Substitutions in a helical minibinder against pyrroloquinoline-quinone synthase

The target was pyrroloquinoline-quinone synthase, the enzyme that completes the biosynthesis of the redox cofactor PQQ. The site addressed here poses a mixed chemical problem. Much of its surface is acidic, with glutamates and aspartates on neighbouring helices, yet an exposed tryptophan, an isoleucine and a methionine lie among them. A binder must therefore satisfy several negative charges while also covering greasy and aromatic surface. All structures and all effects on binding described here were computed from models, not measured, and are best read as predictions.

Target sequence: MFIQLLNRELDSLHLLKHQFYQSWNEGNLSLEALQIYAKEYYHHVAAFPRYISGIHSLCPNLKMRQVLLGNLIEEEQGDENHPELWQRFAEGLGVSRSDLREDAQINETQELVDGYFDIVRSGFAMGLGALYAYERQTPEVSKSKIEGLKKHYSIDDERSLQFFTVHMDADEWHSEECANLIADLNEEEQGKVMQGAKKGAKLLWGFLDGMMNAYAHC

Starting binder sequence: MITKEEALAQIEEKMAIAKEKGLRLAYYAAKRMNRLVKEKLTLESIEVLYRMADRAAQQPGADQELVEAIREELKELEARVRAEEAQ

Predicted structure:
């Protein structure tokens, strides 16, 4: 099945294999490195609903758009939208909301955000692939982040962890929805899904490379 | 008072119903309840769960009977947590 092939292609770039997250789970990142990570990654988190909106806008099928709309609403609606939950995490690290509004400090942050917009603007199938590449691993990555924060950084309060716990609650819901949409696409479109997914995965890895090169060894 | 095993069985039933019906927010609430009962349930986490149930009730197409069942189970879990903390 195409989904099994897609997953095998993405497994080599699974984020938990990256040294940045391995250092997180070993307690080898300084608090300063985590604070900078929260500031830099906020740009991606704040943009993420707009990635979904971009994919949605290119989707010609109403039933498929309704799936994407549900995801967009979860990301953006209400007082506990995902960008707000990230800001609560950052505050738990001692990073102010005004600090989060500062421009990105490393090129890889801007490359991640601009690159994701380029992918989603390239076409529905390309964007859906990049979305899947992120969504499929989010519950596992969130669990790992919580474990590291509790064990090594004494962060265990609900408010500071809420971004990650809501992604664990979502479980496989979003990745299953994406996989179902992908399975309904023809072979040509599935080829574009593969291309978009690999590009998205590489952008996410590139961001972590940037964090390691600039800050994780401090 | 409800036992941990009885609570997990009831929560798993609600998760299955929510998933079958495509009720995303009810599923999230039941999934969180399942995890917290297995790990650690506190009054703070119970307050979070009540807010999740409230959001699930507001979702278009929500199953109000399912949400009420979730709220009733939260009352049972809350009573257990309060009894344990009083000791």
């Amino acid at each position: 099945m195409f989904i099994q092939l897609l997953n095998r292609e993405l497994d080599s770039l699974h984020l938990l294999k990256h040294q940045f997250y391995q250092s997180w789970n070993e307690g080898n990142l300084s608090l300063e490195a985590l604070q900078i990570y929260a500031k830099e990654y906020y740009h991606h988190v704040a943009a993420f609903p707009r990635y979904i909106s971009g994919i949605h806008s290119l989707c010609p099928n109403l039933k498929m758009r309704q799936v994407l709309l549900g995801n967009l609403i979860e990301e953006e609606q209400g007082d506990e939208n995902h960008p707000e939950l990230w800001q609560r995490f950052a505050e738990g690290l001692g990073v102010s909301r005004s600090d989060l509004r500062e421009d990105a400090q490393i090129n890889e942050t801007q490359e991640l955000v601009d690159g994701y917009f380029d992918i989603v603007r390239s076409g529905f199938a390309m964007g859906l692939g990049a979305l899947y590449a992120y969504e499929r691993q989010t519950p596992e990555v969130s669990k790992s982040k919580i474990e590291g924060l509790k064990k090594h950084y004494s962060i265990d309060d609900e408010r500071s962890l809420q971004f990650f716990t809501v992604h664990m609650d979502a479980d496989e819901w979003h990745s299953e929805e994406c996989a179902n949409l992908i399975a309904d696409l023809n072979e040509e479109e599935q080829g574009k899904v593969m291309q978009g997914a690999k590009k998205g995965a590489k952008l996410l890895w590139g961001f972590l490379d940037g964090m390691m090169n600039a800050y994780a060894h401090c | 008072m409800i036992t941990k095993e009885e609570a997990l069985a009831q929560i798993e039933e609600k998760m299955a119903i929510a998933k079958e019906k495509g009720l995303r927010l009810a599923y999230y609430a039941a999934k969180r309840m399942n995890r917290l009962v297995k790990e650690k349930l506190t009054l703070e986490s119970i307050e979070v769960l009540y807010r999740m149930a409230d959001r699930a009730a507001q979702q278009p197409g929500a199953d109000q009977e399912l949400v009420e069942a979730i709220r009733e189970e939260l009352k049972e879990l809350e009573a257990r947590v309060r009894a344990e903390e009083a000791q």

The starting minibinder of 87 residues met this site mainly through its second helix. Binder Arg24, Arg32 and Arg35 paired with target Glu74, Glu158 and Asp169, while Lys31 paired with Asp171. Tyr27 and Tyr28 lay against Trp173. Lys19 on helix 1 and Arg55 on helix 3 added salt bridges to Glu176 and Glu80. Each mutant below was built on the best design so far.

The first mutant carried V48P on helix 3. With this substitution applied, binding was predicted to stay flat, and the starting design was retained. Val48 had made only marginal contact with target Glu158, whereas Pro48 rested against it. The extra contact was probably too small and too peripheral to matter.

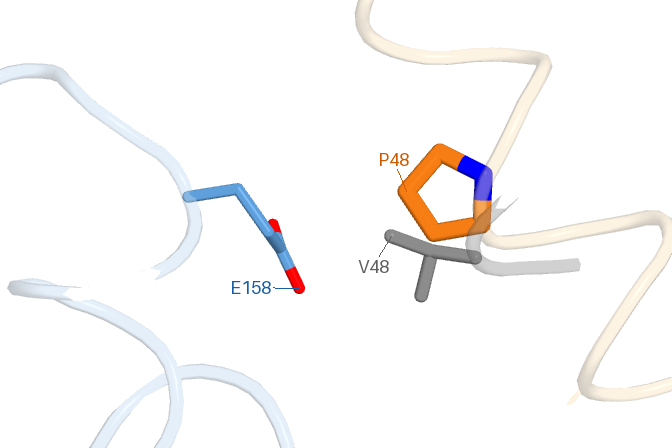
Close-up of V48P, with the old side chain in gray, the new one in orange and target residue Glu158 in blue. Only one of the repeated predictions is pictured each time, with dashes for its possible hydrogen bonds; the discussion ignores those that don't recur across predictions.

The next mutant, R32Q, changed the middle of helix 2. Given this substitution, the model expected binding that was much diminished, so the starting design was kept. Arg32 had formed salt bridges with target Glu158 and Asp169 and a hydrogen bond to Thr165. With Gln32 the binder could not be placed reliably on the site. A neutral amide cannot form those ion pairs, which may explain the loss.

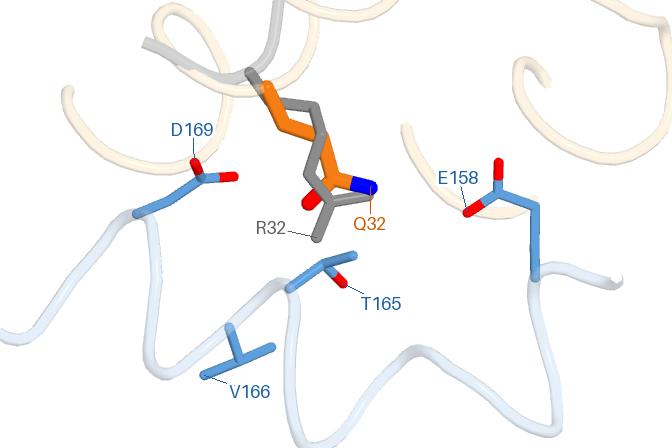
Close-up of R32Q with target residues Glu158, Thr165, Val166 and Asp169.

The double mutant R24Y/R32W replaced two arginines of helix 2 with aromatic residues. Once it was considered, binding was expected to decrease relative to the best design so far, and it was not carried forward. Arg24 had paired with target Glu74, and Arg32 with Glu158 and Asp169. In the model the binder moved to a different pose, where Tyr24 lay against Arg159 and Trp32 against Leu31, Tyr153 and Ile155. Losing two positive charges may have weakened the hold on the acidic site, but the two substitutions cannot be judged separately.

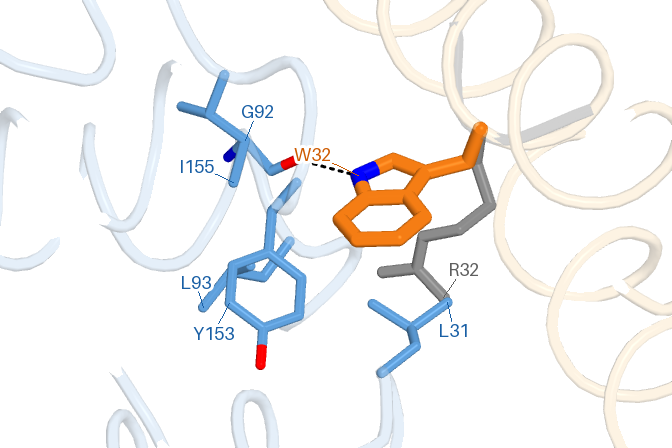
Close-up of R32W, with the old binder laid onto the new pose, and target residues Leu31, Gly92, Leu93, Tyr153 and Ile155.

A18G followed, on helix 1. Its computed outcome was a strong destabilization of the complex with the target, and the starting design again stood. Ala18 had only grazed target Trp173, so little direct contact was at stake, yet the model no longer gave a dependable placement. Glycine makes helices more flexible, and a less rigid helix 1 is one possible cause.

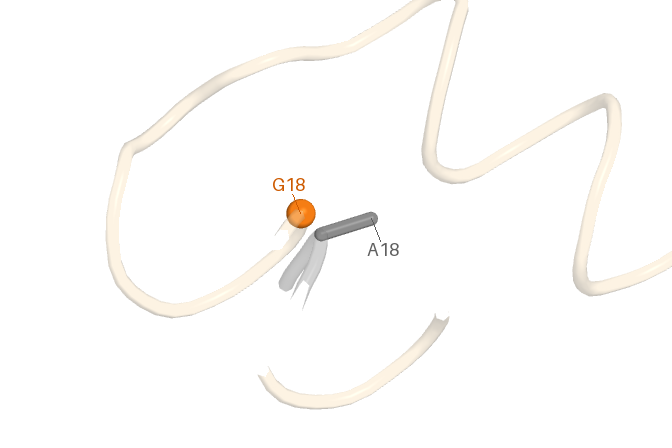
Close-up of A18G, where no target residue is close enough to be drawn.

L25F altered a helix 2 residue that had no lasting contact with the target. With this substitution applied, binding was predicted to go up, and the mutant became the best design so far. Phe25 lay against target Ile73 and Glu74. Elsewhere, Gln59 gained a hydrogen bond to Gln77, while Tyr27 lost one to Asp171 and Arg55 lost its salt bridge with Glu80. The larger aromatic side chain probably helped by covering Ile73, outweighing the polar losses.

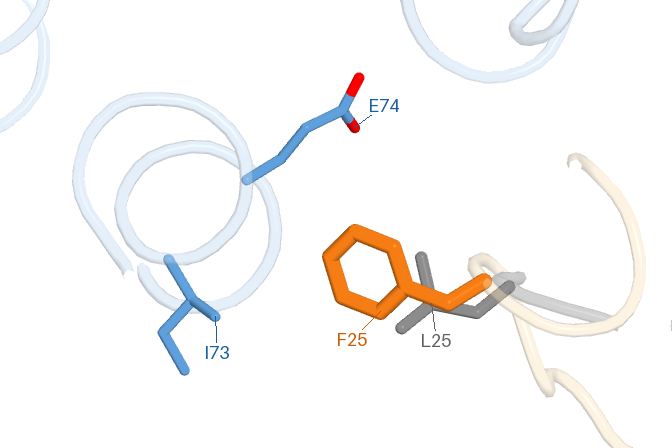
Close-up of L25F with target residues Ile73 and Glu74.

R32E then returned to position 32 in the Phe25 background. Given this substitution, the model expected binding that was much diminished, and the Phe25 design was kept. Arg32 still held target Glu158, Asp169 and Thr165 in that design, but with Glu32 no trustworthy placement remained. A negative side chain facing Glu158 and Asp169 would be expected to repel them.

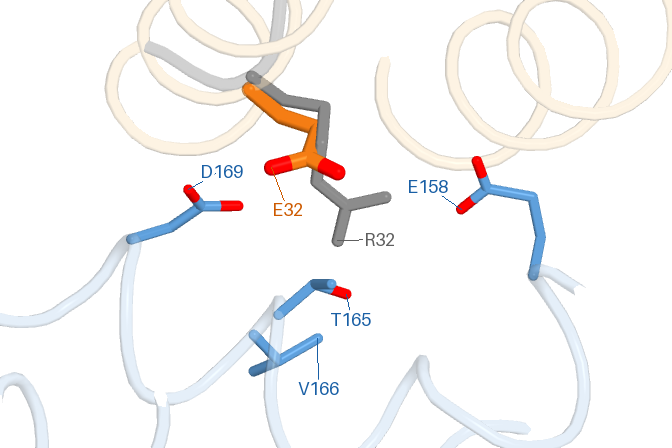
Close-up of R32E with target residues Glu158, Thr165, Val166 and Asp169.

Y28F removed a single hydroxyl group from helix 2. Once this mutant was considered, binding was expected to stay level with the best design so far, which was left as it was. Tyr28 had hydrogen-bonded to target Glu74 and His174 while lying against Glu74, Asp169, Ala170 and Trp173. Phe28 kept all four packing contacts but lost both hydrogen bonds, and Arg24 lost its salt bridge with Glu74. The retained aromatic ring may account for most of this residue's contribution.

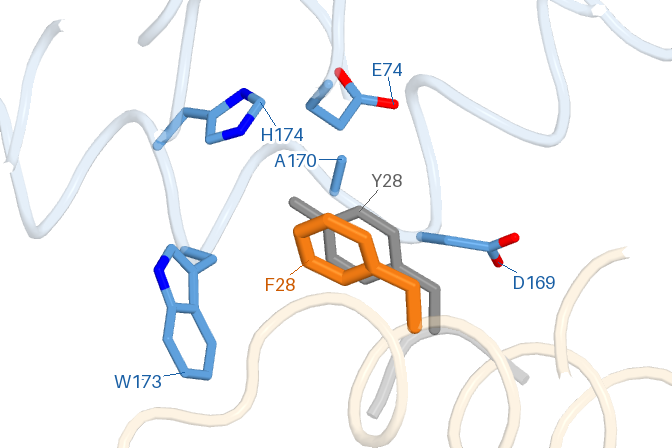
Close-up of Y28F with target residues Glu74, Asp169, Ala170, Trp173 and His174.

R32H tested a third single replacement at position 32. Its computed outcome left the complex with the target essentially unchanged, and the Phe25 design was retained. His32 gave up the salt bridges to target Glu158 and Asp169 but stayed against Thr165 and Asp169 and hydrogen-bonded to the latter. Gln59 also lost its hydrogen bond to Gln77. Histidine can carry a positive charge, which may be why it was tolerated among these acids.

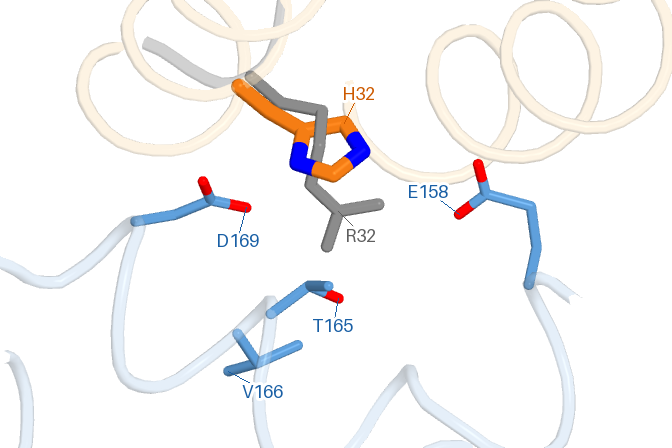
Close-up of R32H with target residues Glu158, Thr165, Val166 and Asp169.

The double mutant L49I/E76Q changed helices 3 and 4. With both substitutions applied, binding was predicted to go up, and the pair was carried forward. Neither position touched the target before or after. The one recorded gain was a hydrogen bond from Tyr27 to target Asp171. The contacts do not otherwise explain the improvement, nor do they show which substitution was responsible.

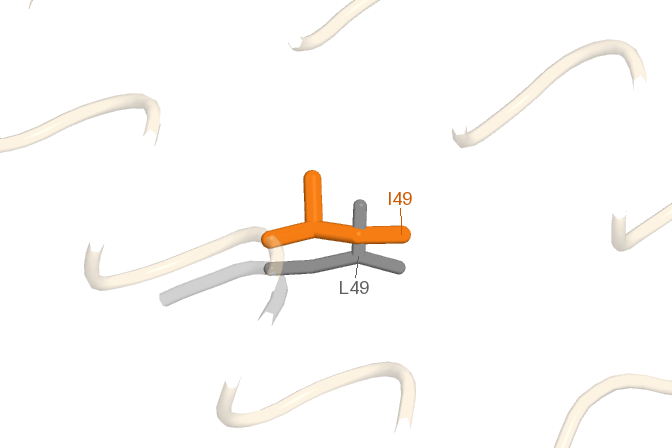
Close-up of L49I, where no target residue is close enough to be drawn.

R51E reversed a charge on helix 3. Given this substitution, the model expected binding that was diminished, and it was not carried forward. Arg51 had formed a salt bridge with target Glu80, whereas Glu51 placed a like charge close to it. Gln59 also lost its hydrogen bond to Gln77. Repulsion in place of attraction is the likely reason.

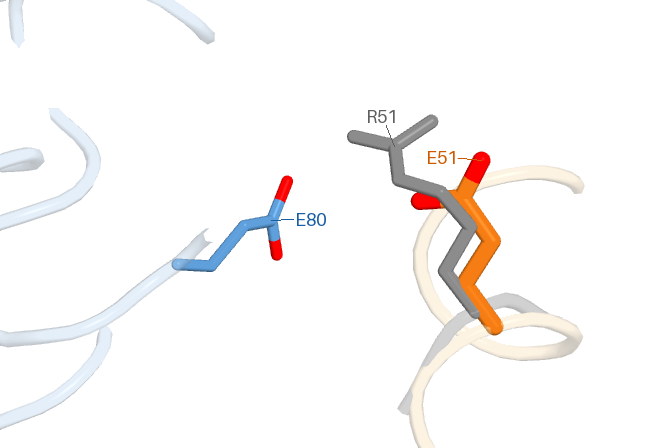
Close-up of R51E with target residue Glu80.

Q59Y changed a loop residue. Once this mutant was considered, binding was expected to increase relative to the best design so far, whose place it took. Gln59 had hydrogen-bonded to target Gln77; Tyr59 instead lay against Ile73. Tyr27 lost its hydrogen bond to Asp171. Greater coverage of the greasy isoleucine by an aromatic ring may have more than repaid the polar contacts given up.

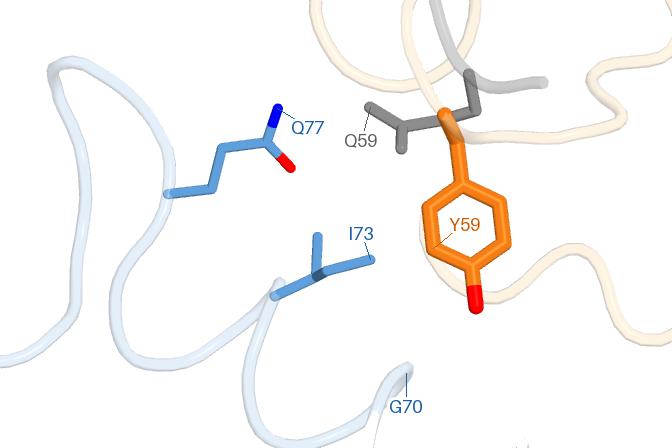
Close-up of Q59Y with target residues Gly70, Ile73 and Gln77.

F25L restored the original leucine in this newer background. Its computed outcome was a strong destabilization of the complex with the target, so Phe25 was kept. Phe25 had been lying against target Glu74, and Leu25 reached nothing consistently. Arg55 lost hydrogen bonds to the backbone of Glu74 and Gln77, though it gained a salt bridge with Glu80. The smaller side chain probably left this edge of the interface poorly filled.

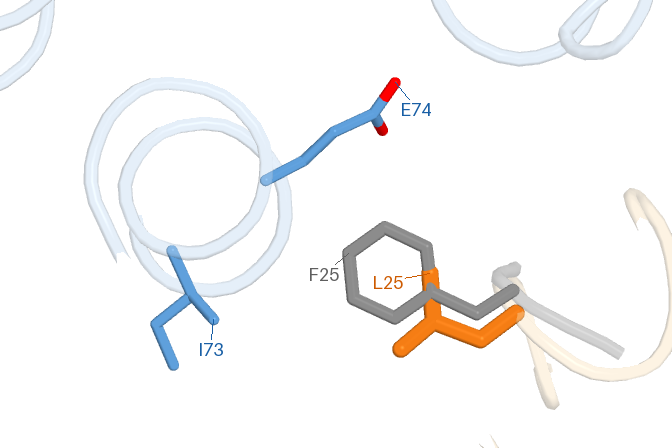
Close-up of F25L with target residues Ile73 and Glu74.

G22A added one methyl group in the loop between helices 1 and 2. With this substitution applied, binding was predicted to go down sharply, and the best design so far was unchanged. Gly22 had made only slight contact with target Trp173, but the model lost confidence in where the Ala22 binder sat. Glycine allows backbone shapes that alanine disfavors, so the loop may have needed that freedom.

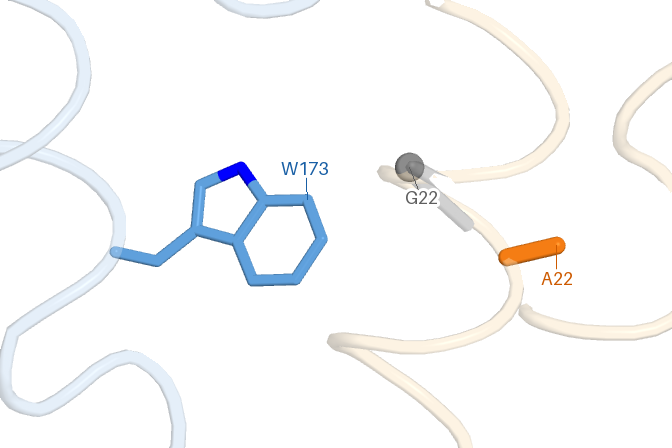
Close-up of G22A, with the mutant laid onto the earlier design's pose, and target residue Trp173.

The double mutant K19G/K31R affected helices 1 and 2. Given these substitutions, the model expected binding that was much diminished, and neither was carried forward. Lys19 had rested against target Trp173 and paired with Glu176; Lys31 had lain against Asp169 and Asp171 and paired with the latter. No reliable placement survived. Gly19 has no side chain to replace the lysine's contacts, whereas Arg31 keeps the positive charge, so the first change is the likelier culprit, though the two were not tested apart.

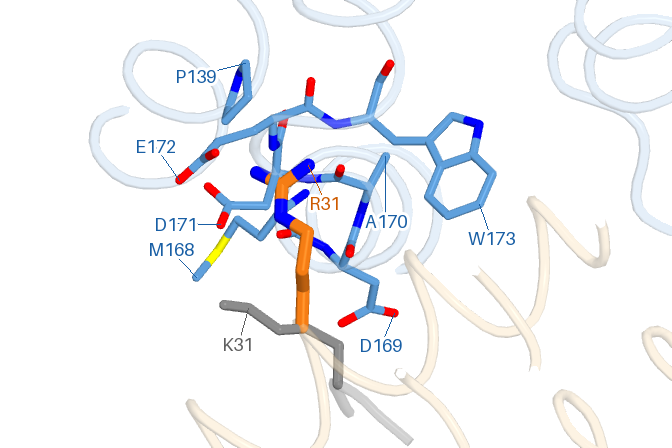
Close-up of K31R, with the mutant laid onto the earlier design's pose, and target residues Pro139, Met168, Asp169, Ala170, Asp171, Glu172 and Trp173.

Y28N removed the aromatic ring at position 28. Once this mutant was considered, binding was expected to decrease greatly relative to the best design so far, which therefore stood. Asn28 kept a hydrogen bond to target Glu74 and contact with Ala170, but lost His174, Asp169 and Trp173. Lys31 also exchanged its salt bridge with Asp171 for one with Glu172. Loss of the ring that covered Trp173 is the probable main cause.

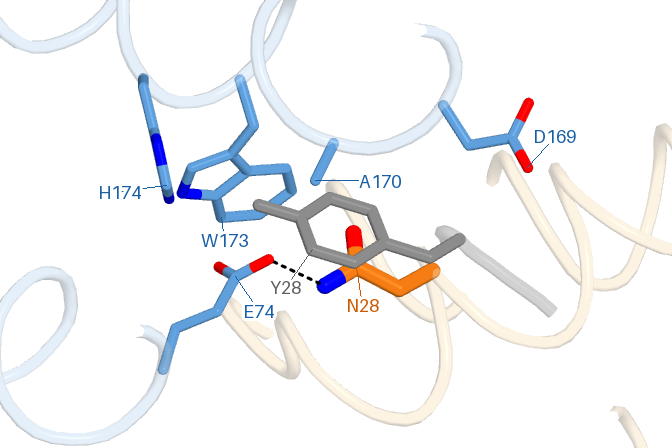
Close-up of Y28N with target residues Glu74, Asp169, Ala170, Trp173 and His174.

The best design overall was thus the Q59Y mutant, which also carried L25F and L49I/E76Q. Its binding was predicted to be far better than that of the starting design, and its modelled interface was confident.

Final binder sequence: MITKEEALAQIEEKMAIAKEKGLRFAYYAAKRMNRLVKEKLTLESIEVIYRMADRAAQYPGADQELVEAIREELKQLEARVRAEEAQ

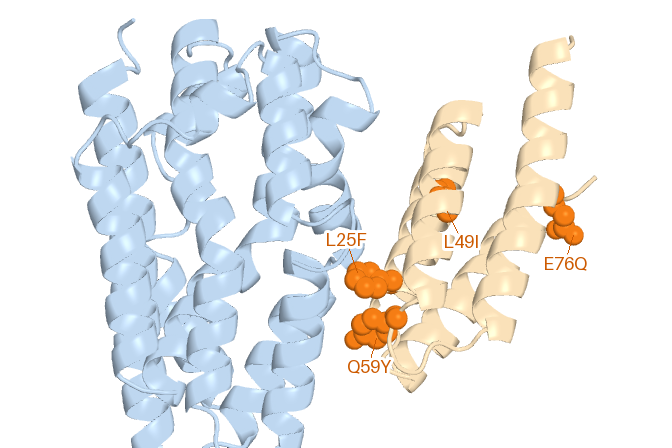
The whole final complex, with the target in pale blue, the binder in pale orange and the side chains that differ from the start as orange spheres.

Taken together, the predictions favor a binder that sets positive side chains against the acids and aromatic ones against the greasy patches. In the final model, Arg24 paired with target Glu74 and Glu177, Lys19 with Glu176, Lys31 with Asp171, Arg35 with Asp169, and Arg51 with Glu80. At position 32, which faces Glu158 and Asp169, arginine or histidine was predicted to serve about equally, whereas glutamine and glutamate were strongly disfavored; tryptophan fared worse too, but only alongside R24Y. Acidic side chains are best avoided at positions 32 and 51.

Position 28 favored an aromatic ring against Trp173, with or without the tyrosine hydroxyl, and asparagine was a poor substitute. Phenylalanine at 25 and tyrosine at 59 were favored near Ile73 and Glu74. Ala18 and Gly22 touched the target very little, yet A18G and G22A were both predicted to be costly, so the first helix and the loop after it are best left alone. The roles of Lys19 and Lys31 individually, and of L49I and E76Q, remain unresolved because each pair was changed together.